The target is a TonB C-terminal domain-containing protein from Sphingobacterium, or possibly one domain of it: MKWWLFAFLLSVTCGMLFAQASRDSLIVYDVDTHAQFKGGITGWNLFVRDNLDIRDLVNSMDSTAYVDYGLKQTAIIEFTVCEDGVVCDIEIVNKDKISPEFAEEALRVMNRSPKWTPALKNGKAVRTRFKQSIVAVL

The starting binder is an antibody Fv: VH: QVQLQQWGAGLLKPSETLSLTCAVYGGSLSDYYWSWIRQPPGKGLEWIGEIFNDSRTYYNPSLKSRVTMSVDTSKNQFSLKVSSVTAADTAVYFCARINYNRGDESVWGKGTTVTVSS VL: QSVLTQPPSASGTPGQRVSISCSGSSSNIGSNDVWWYQQLPGTAPKLLIFYNDDRPSGVPDRFSGSKSGTSASLAISGLRSEDEADYYCAAPESSTKGDVFGTGTKVTVL

In silico complex, binder last:
Amino acid sequence: MKWWLFAFLLSVTCGMLFAQASRDSLIVYDVDTHAQFKGGITGWNLFVRDNLDIRDLVNSMDSTAYVDYGLKQTAIIEFTVCEDGVVCDIEIVNKDKISPEFAEEALRVMNRSPKWTPALKNGKAVRTRFKQSIVAVL
Amino acid sequence: QVQLQQWGAGLLKPSETLSLTCAVYGGSLSDYYWSWIRQPPGKGLEWIGEIFNDSRTYYNPSLKSRVTMSVDTSKNQFSLKVSSVTAADTAVYFCARINYNRGDESVWGKGTTVTVSS
Amino acid sequence: QSVLTQPPSASGTPGQRVSISCSGSSSNIGSNDVWWYQQLPGTAPKLLIFYNDDRPSGVPDRFSGSKSGTSASLAISGLRSEDEADYYCAAPESSTKGDVFGTGTKVTVL
């Protein structure tokens, strides 16, 4: 019932293994339950507060950064939440709108993410693509 | 199968600069924390610092004034320097790759013994 | 806080269960996941537990972890002679944005 294309191409035992591996890499867009950060928006806000280093960002920027990017910067982060809740494939999708220093800091913070609650489809955990933001007021 | 190979001078005099290098084989430098940890003889592990990718660095506050870490992406290496060493800097020094999202991808070097004469 | 507190030693006979506590604060264990390392004599640390209770591939399920409040625990069930080692907890430290290690526990198999 999984990935029929791979089961078609392989022997009985190998087909089941390849179908399982192919399903594990598939992003599911239409889910029954969305992936969630543990503790919801409150948990997310605490995670960002505890990990984002505003003071280091301020110290690393020069005066031209305020002209180029402003005092408030928002990193828009797109990433995969896997079936086991692990975050991977992290991308800052608006790098051209934020300072390079903030983009790298946002990436650093996301690479310290705890496990998320995975998305569900038909009662099973699935891989999904998720978008979230980190805001810095400098 | 990422592997770390580390090297550097093993015997120093007080006031010299400790310099250690860790080479990364079979993997990318991207999206990992690169750390140095030391272990004085008969004592526990002490975190020295980390660098994320090749830019964002954080150091143990007790060592911060004397420690510098860097990455050489062309050689796939990262390095530690500790200035003004004393006998208290005698330890086994480990390099490590840390992946907080996928902890089973974390890898440690075998360690380099550093002795600072008194 | 610069260190997590562990008992200096623990012991058991083969087949017994041994537990190792790890005590921290709200800025480390209280806010962050806990990692556990095994260090055999003369070797580098090896990851046993990450995310409080997850095991890397190849780590037997007789090793288990838990976390409550500002404390964590590693349990070794069915103790074996090859489990004789030093064990360290570790966690991110929010005040420094870095890491902190435990003081270490020497496990002896009698």

The site is largely helical. An acidic patch (Asp53, Asp56, Glu104, Glu105) lies around Arg108, and a basic loop runs from Arg112 to Lys115. Antibody residues are labelled heavy or light, and all others belong to the target. Numbering is sequential along each chain. Every structure and outcome here is computed, not measured.

## Design 1: Three polar contacts

Heavy Asn53→Tyr and heavy Ser55→Arg replace hydrogen-bond partners of Glu104. Light Lys97→His replaces a residue that bonds to Asp50's backbone and rests against Asn51 and Asp53. Does the combination improve or spoil binding?

Prediction: It tends to spoil it.

No reliable bound arrangement emerges, so contacts cannot tell us which replacement is responsible.

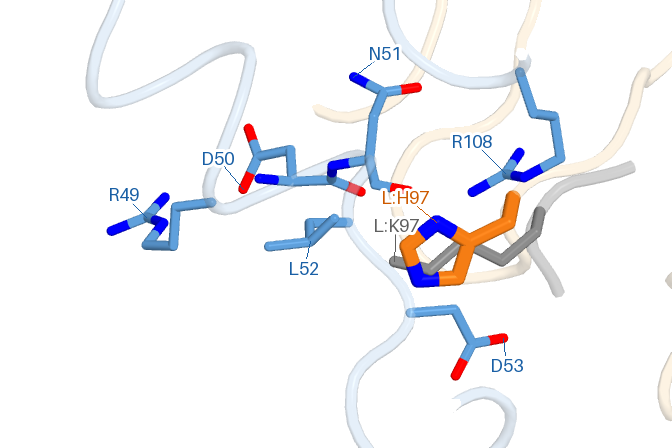
Light Lys97→His, old side chain in gray and new in orange, with target Asp50, Asn51 and Asp53 in blue. Throughout, dashed lines are the polar contacts of just the one model drawn; a bond that most other predictions lack is treated as absent in the text.

## Design 2: Heavy 56 and light 97

Heavy Arg56→Tyr replaces an arginine that forms salt bridges with Asp56 and Glu105, while light Lys97→Gln changes the lysine beside Asp53. How does this rank against the start?

Prediction: Below it.

The antibody's placement is uncertain. Removing positive charges near acidic residues is a plausible cause, though neither replacement is tested alone.

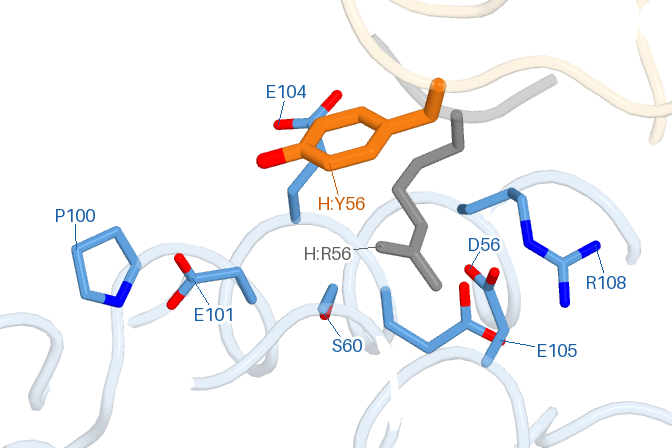
Heavy Arg56→Tyr, overlaid on the earlier design's pose, near target Asp56, Glu105 and Arg108.

## Design 3: Heavy 52

Heavy Phe52→Gln replaces a ring lying against Glu104, Leu107, Arg108 and Asn111. Does it help, hurt or leave things unchanged?

Prediction: It hurts.

The modelled complex is unreliable, but a flexible, polar glutamine probably cannot cover this helix face as a broad hydrophobic ring does.

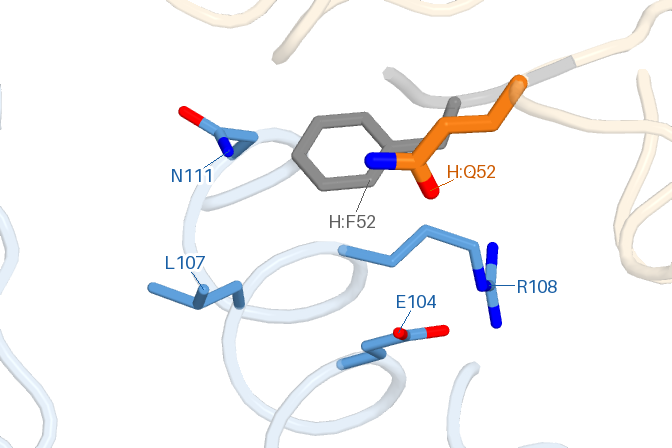
Heavy Phe52→Gln with target Glu104, Leu107, Arg108 and Asn111.

## Design 4: Heavy 100

Heavy Tyr100→Glu puts an acid where a ring rests against Arg112. Does it cost us anything?

Prediction: Yes, binding weakens.

There is no dependable structure to inspect. Arg112 already pairs with heavy Glu50 and light Asp99, so it may benefit more from aromatic packing than from another acid.

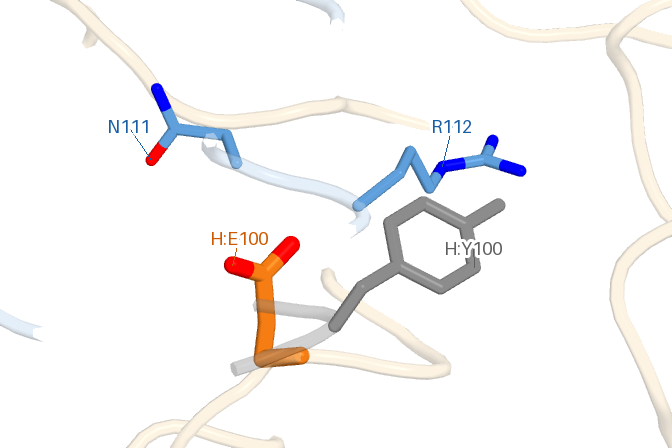
Heavy Tyr100→Glu beside target Asn111 and Arg112.

## Design 5: Heavy 58

Heavy Tyr58→Lys replaces a tyrosine that hydrogen-bonds to Asp53 and leans on both it and Arg108. Which way does this push binding?

Prediction: Upward, by a lot.

The lysine keeps that packing and forms salt bridges with Asp53 and Asp56, which likely outweigh repulsion from nearby Arg108. Elsewhere, light Ser94 meets Asp50, and light Lys97 bonds to Arg49's backbone. This becomes the best design so far and the base for what follows.

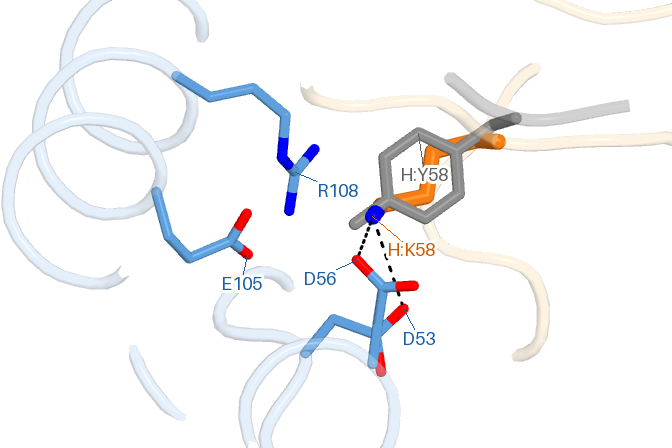
Heavy Tyr58→Lys among target Asp53, Asp56, Glu105 and Arg108.

## Design 6: Heavy 55, 56 and 100

Heavy Ser55→Phe changes a residue now just grazing Glu104. Heavy Arg56→Asn replaces the partner of Asp56, Ser60 and Glu105, and heavy Tyr100→Gln replaces a tyrosine now hydrogen-bonded to Arg112. Is binding improved or spoiled?

Prediction: It is badly spoiled.

The phenylalanine settles against Glu104 and the asparagine hydrogen-bonds to Glu105, but heavy Arg56's salt bridges disappear and the glutamine finds no lasting partner. These losses probably add up.

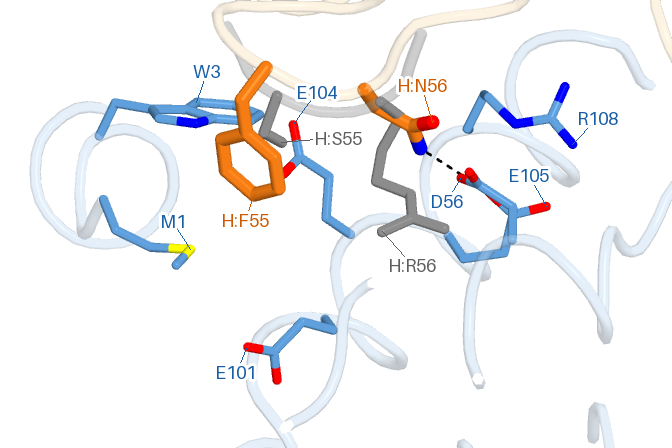
Heavy Arg56→Asn and heavy Ser55→Phe near target Asp56, Glu104 and Glu105.

## Design 7: Heavy 52 and 101, light 94

Heavy Phe52→Asp replaces the ring on the helix. Heavy Asn101→His changes a residue that bonds to Val87's backbone and touches Asn111, and light Ser94→Asn changes Asp50's neighbour. Where does this rank against the best design so far?

Prediction: Far below it.

The binding geometry is unresolved. Trading a ring for an acid beside Glu104 is a reasonable suspect, given design 3, but the other replacements may contribute.

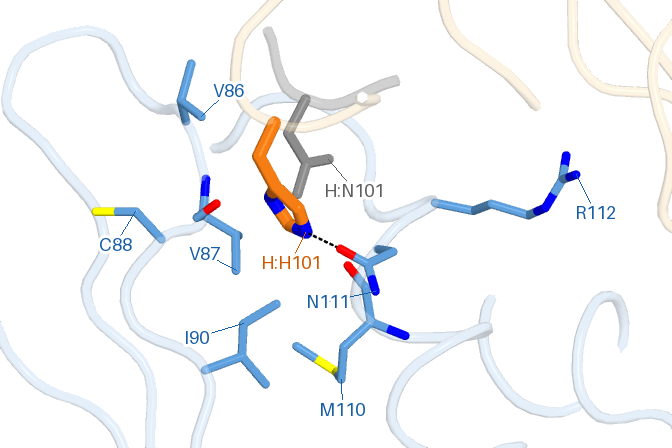
Heavy Asn101→His near target Val87, Met110 and Asn111.

## Design 8: Light 92

Light Pro92→Lys replaces a proline that only brushes Arg112. Helpful, harmful or neutral?

Prediction: Neutral.

The lysine hydrogen-bonds to Asn51 and lies along Arg112, but that brings like charges together, and heavy Tyr100 loses its hydrogen bond to Arg112. Gains and losses may cancel, and the replacement is not kept here.

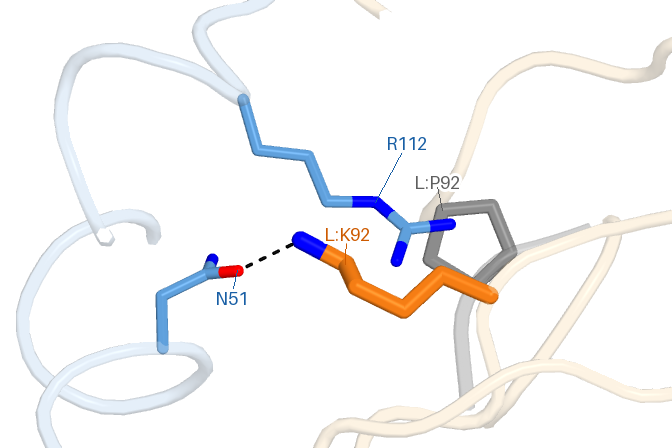
Light Pro92→Lys with target Asn51 and Arg112.

## Design 9: Light 54 and 92

Light Asp54→Tyr replaces Lys115's salt-bridge partner, and light Pro92→Leu changes the proline near Arg112. Is there a price in binding?

Prediction: No, binding holds.

The tyrosine hydrogen-bonds to Asp84 instead, the leucine makes only glancing contacts, and heavy Asn101 gains bonds to the target backbone. These may offset the missing salt bridge. Neither replacement is carried forward.

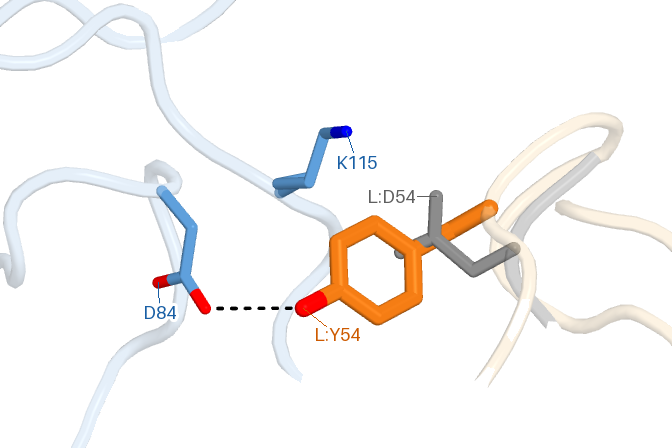
Light Asp54→Tyr with target Asp84 and Lys115.

## Design 10: Heavy 58, 100 and 101

Heavy Lys58→Ala replaces the partner of Asp53 and Asp56, heavy Tyr100→Glu the ring on Arg112, and heavy Asn101→Ile the amide bonded to Val87's backbone. In which direction does binding move?

Prediction: Sharply downward.

Neither alanine nor glutamate holds a contact. Isoleucine touches Asn111 and Arg112, but its side chain cannot hydrogen-bond. The glutamate is unfavorable alone, and losing the lysine's salt bridges likely compounds that.

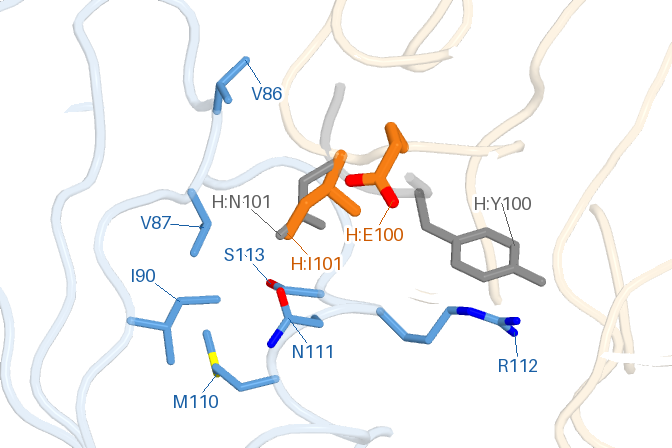
Heavy Asn101→Ile and heavy Tyr100→Glu near target Val87, Asn111 and Arg112.

## Design 11: Heavy 31 and 54

Heavy Asp31→Asn changes a residue skimming Asn111, and heavy Asp54→Lys changes one with no stable target contact. Does the pair improve or spoil binding?

Prediction: It tends to improve it.

Neither new side chain engages firmly, though heavy Asn101 gains bonds to the backbones of Met110 and Ser113. Those also appear in design 9 without a net gain, so contacts explain little. Less negative charge near Glu104 may help. Both replacements are kept.

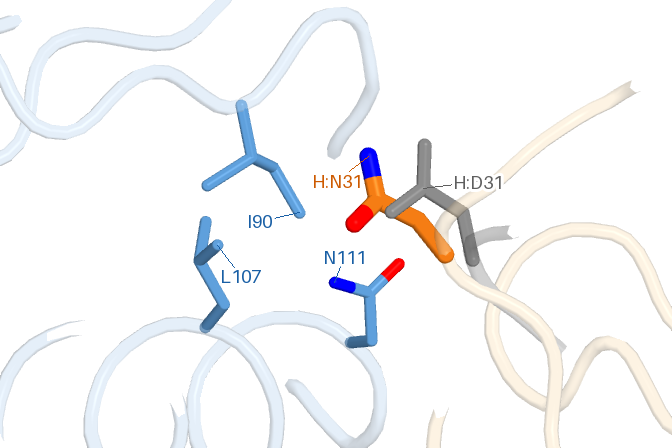
Heavy Asp31→Asn near target Ile90, Leu107 and Asn111.

## Design 12: Light 54 and 92 revisited

Light Asp54→Tyr again replaces Lys115's partner, now alongside light Pro92→Ile at the edge of Arg112. How does this compare with the best design so far?

Prediction: About level.

The isoleucine rests on Arg112, while the tyrosine only grazes Asp84 and Lys115. The salt bridge again looks dispensable, at least in these pairings. Neither replacement is kept.

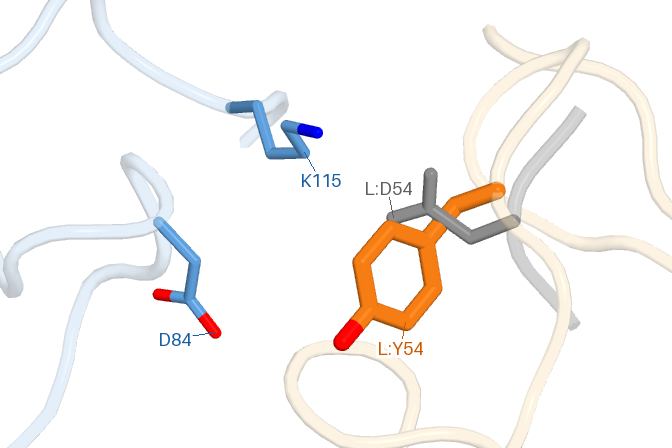
Light Asp54→Tyr beside target Asp84 and Lys115.

## Design 13: Heavy 53 and 57, light 92

Heavy Asn53→Gly removes a side chain hydrogen-bonded to Glu104. Heavy Thr57→Tyr and light Pro92→Lys change residues in faint contact with Asp56 and Arg112, respectively. Do they help, hurt or do neither?

Prediction: They help.

Glu104 now bonds to the backbones of heavy Lys54 and heavy Ser55, and to that serine's side chain, perhaps because glycine lets the loop adjust. The tyrosine stays peripheral. Light Lys92 bonds to Asn51, while Arg112 loses its salt bridge with heavy Glu50 and its hydrogen bond with heavy Tyr100. The lysine alone is neutral in design 8, and no single replacement can claim the gain. All three are kept.

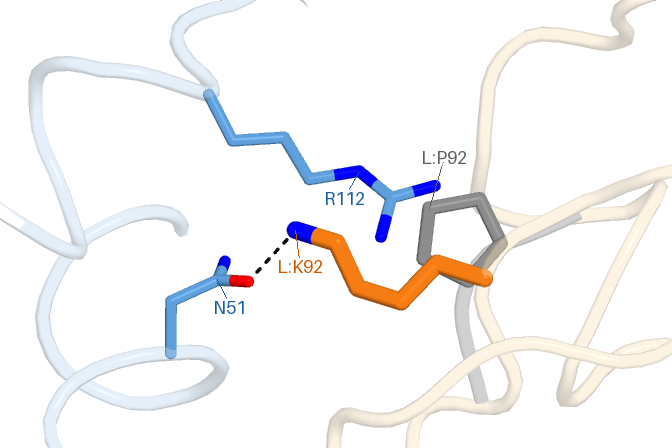
Light Pro92→Lys beside target Asn51 and Arg112.

## Design 14: Heavy 101

Heavy Asn101→Thr replaces a residue bonded to the backbones of Val87, Met110 and Ser113. Does that cost any binding?

Prediction: No, it stays about the same.

Threonine only skims this region, so the contacts do not explain the tolerance. The asparagine stays.

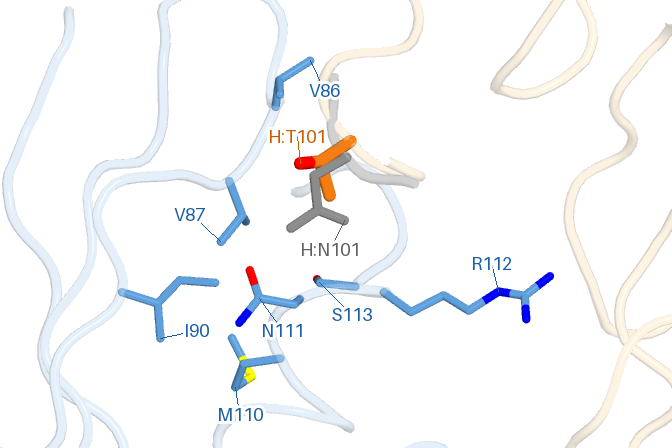
Heavy Asn101→Thr near target Val87, Met110 and Ser113.

## What this target wants

The best design overall, predicted to bind far better than the start, is: VH: QVQLQQWGAGLLKPSETLSLTCAVYGGSLSNYYWSWIRQPPGKGLEWIGEIFGKSRYKYNPSLKSRVTMSVDTSKNQFSLKVSSVTAADTAVYFCARINYNRGDESVWGKGTTVTVSS VL: QSVLTQPPSASGTPGQRVSISCSGSSSNIGSNDVWWYQQLPGTAPKLLIFYNDDRPSGVPDRFSGSKSGTSASLAISGLRSEDEADYYCAAKESSTKGDVFGTGTKVTVL

It carries heavy Asp31→Asn, heavy Asn53→Gly, heavy Asp54→Lys, heavy Thr57→Tyr, heavy Tyr58→Lys and light Pro92→Lys.

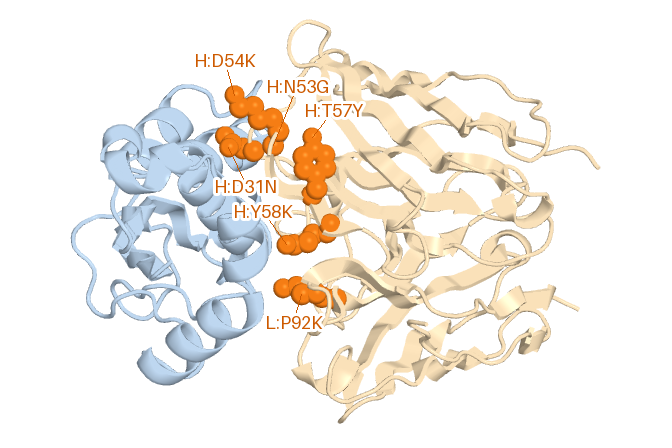
The final complex, target in pale blue and binder in pale orange, with side chains that differ from the start as orange spheres.

The predictions favor long, positive side chains facing the acidic patch. Heavy Lys58 is the clearest case, and combined replacements suggest keeping heavy Arg56 too. They also favor aromatic rings at heavy 52, against the helix, and heavy 100, against Arg112. Glycine at heavy 53 may help the loop's backbone reach Glu104. Heavy Tyr33, light Tyr51 and light Asp99 contact the target in both the starting and final models, but are untested.

Light 54, light 92 and heavy 101 tolerate some variation. The changes to avoid are stripping positive charge from beside the acidic patch and trading the rings at heavy 52 or 100 for polar or acidic side chains, even next to a target arginine.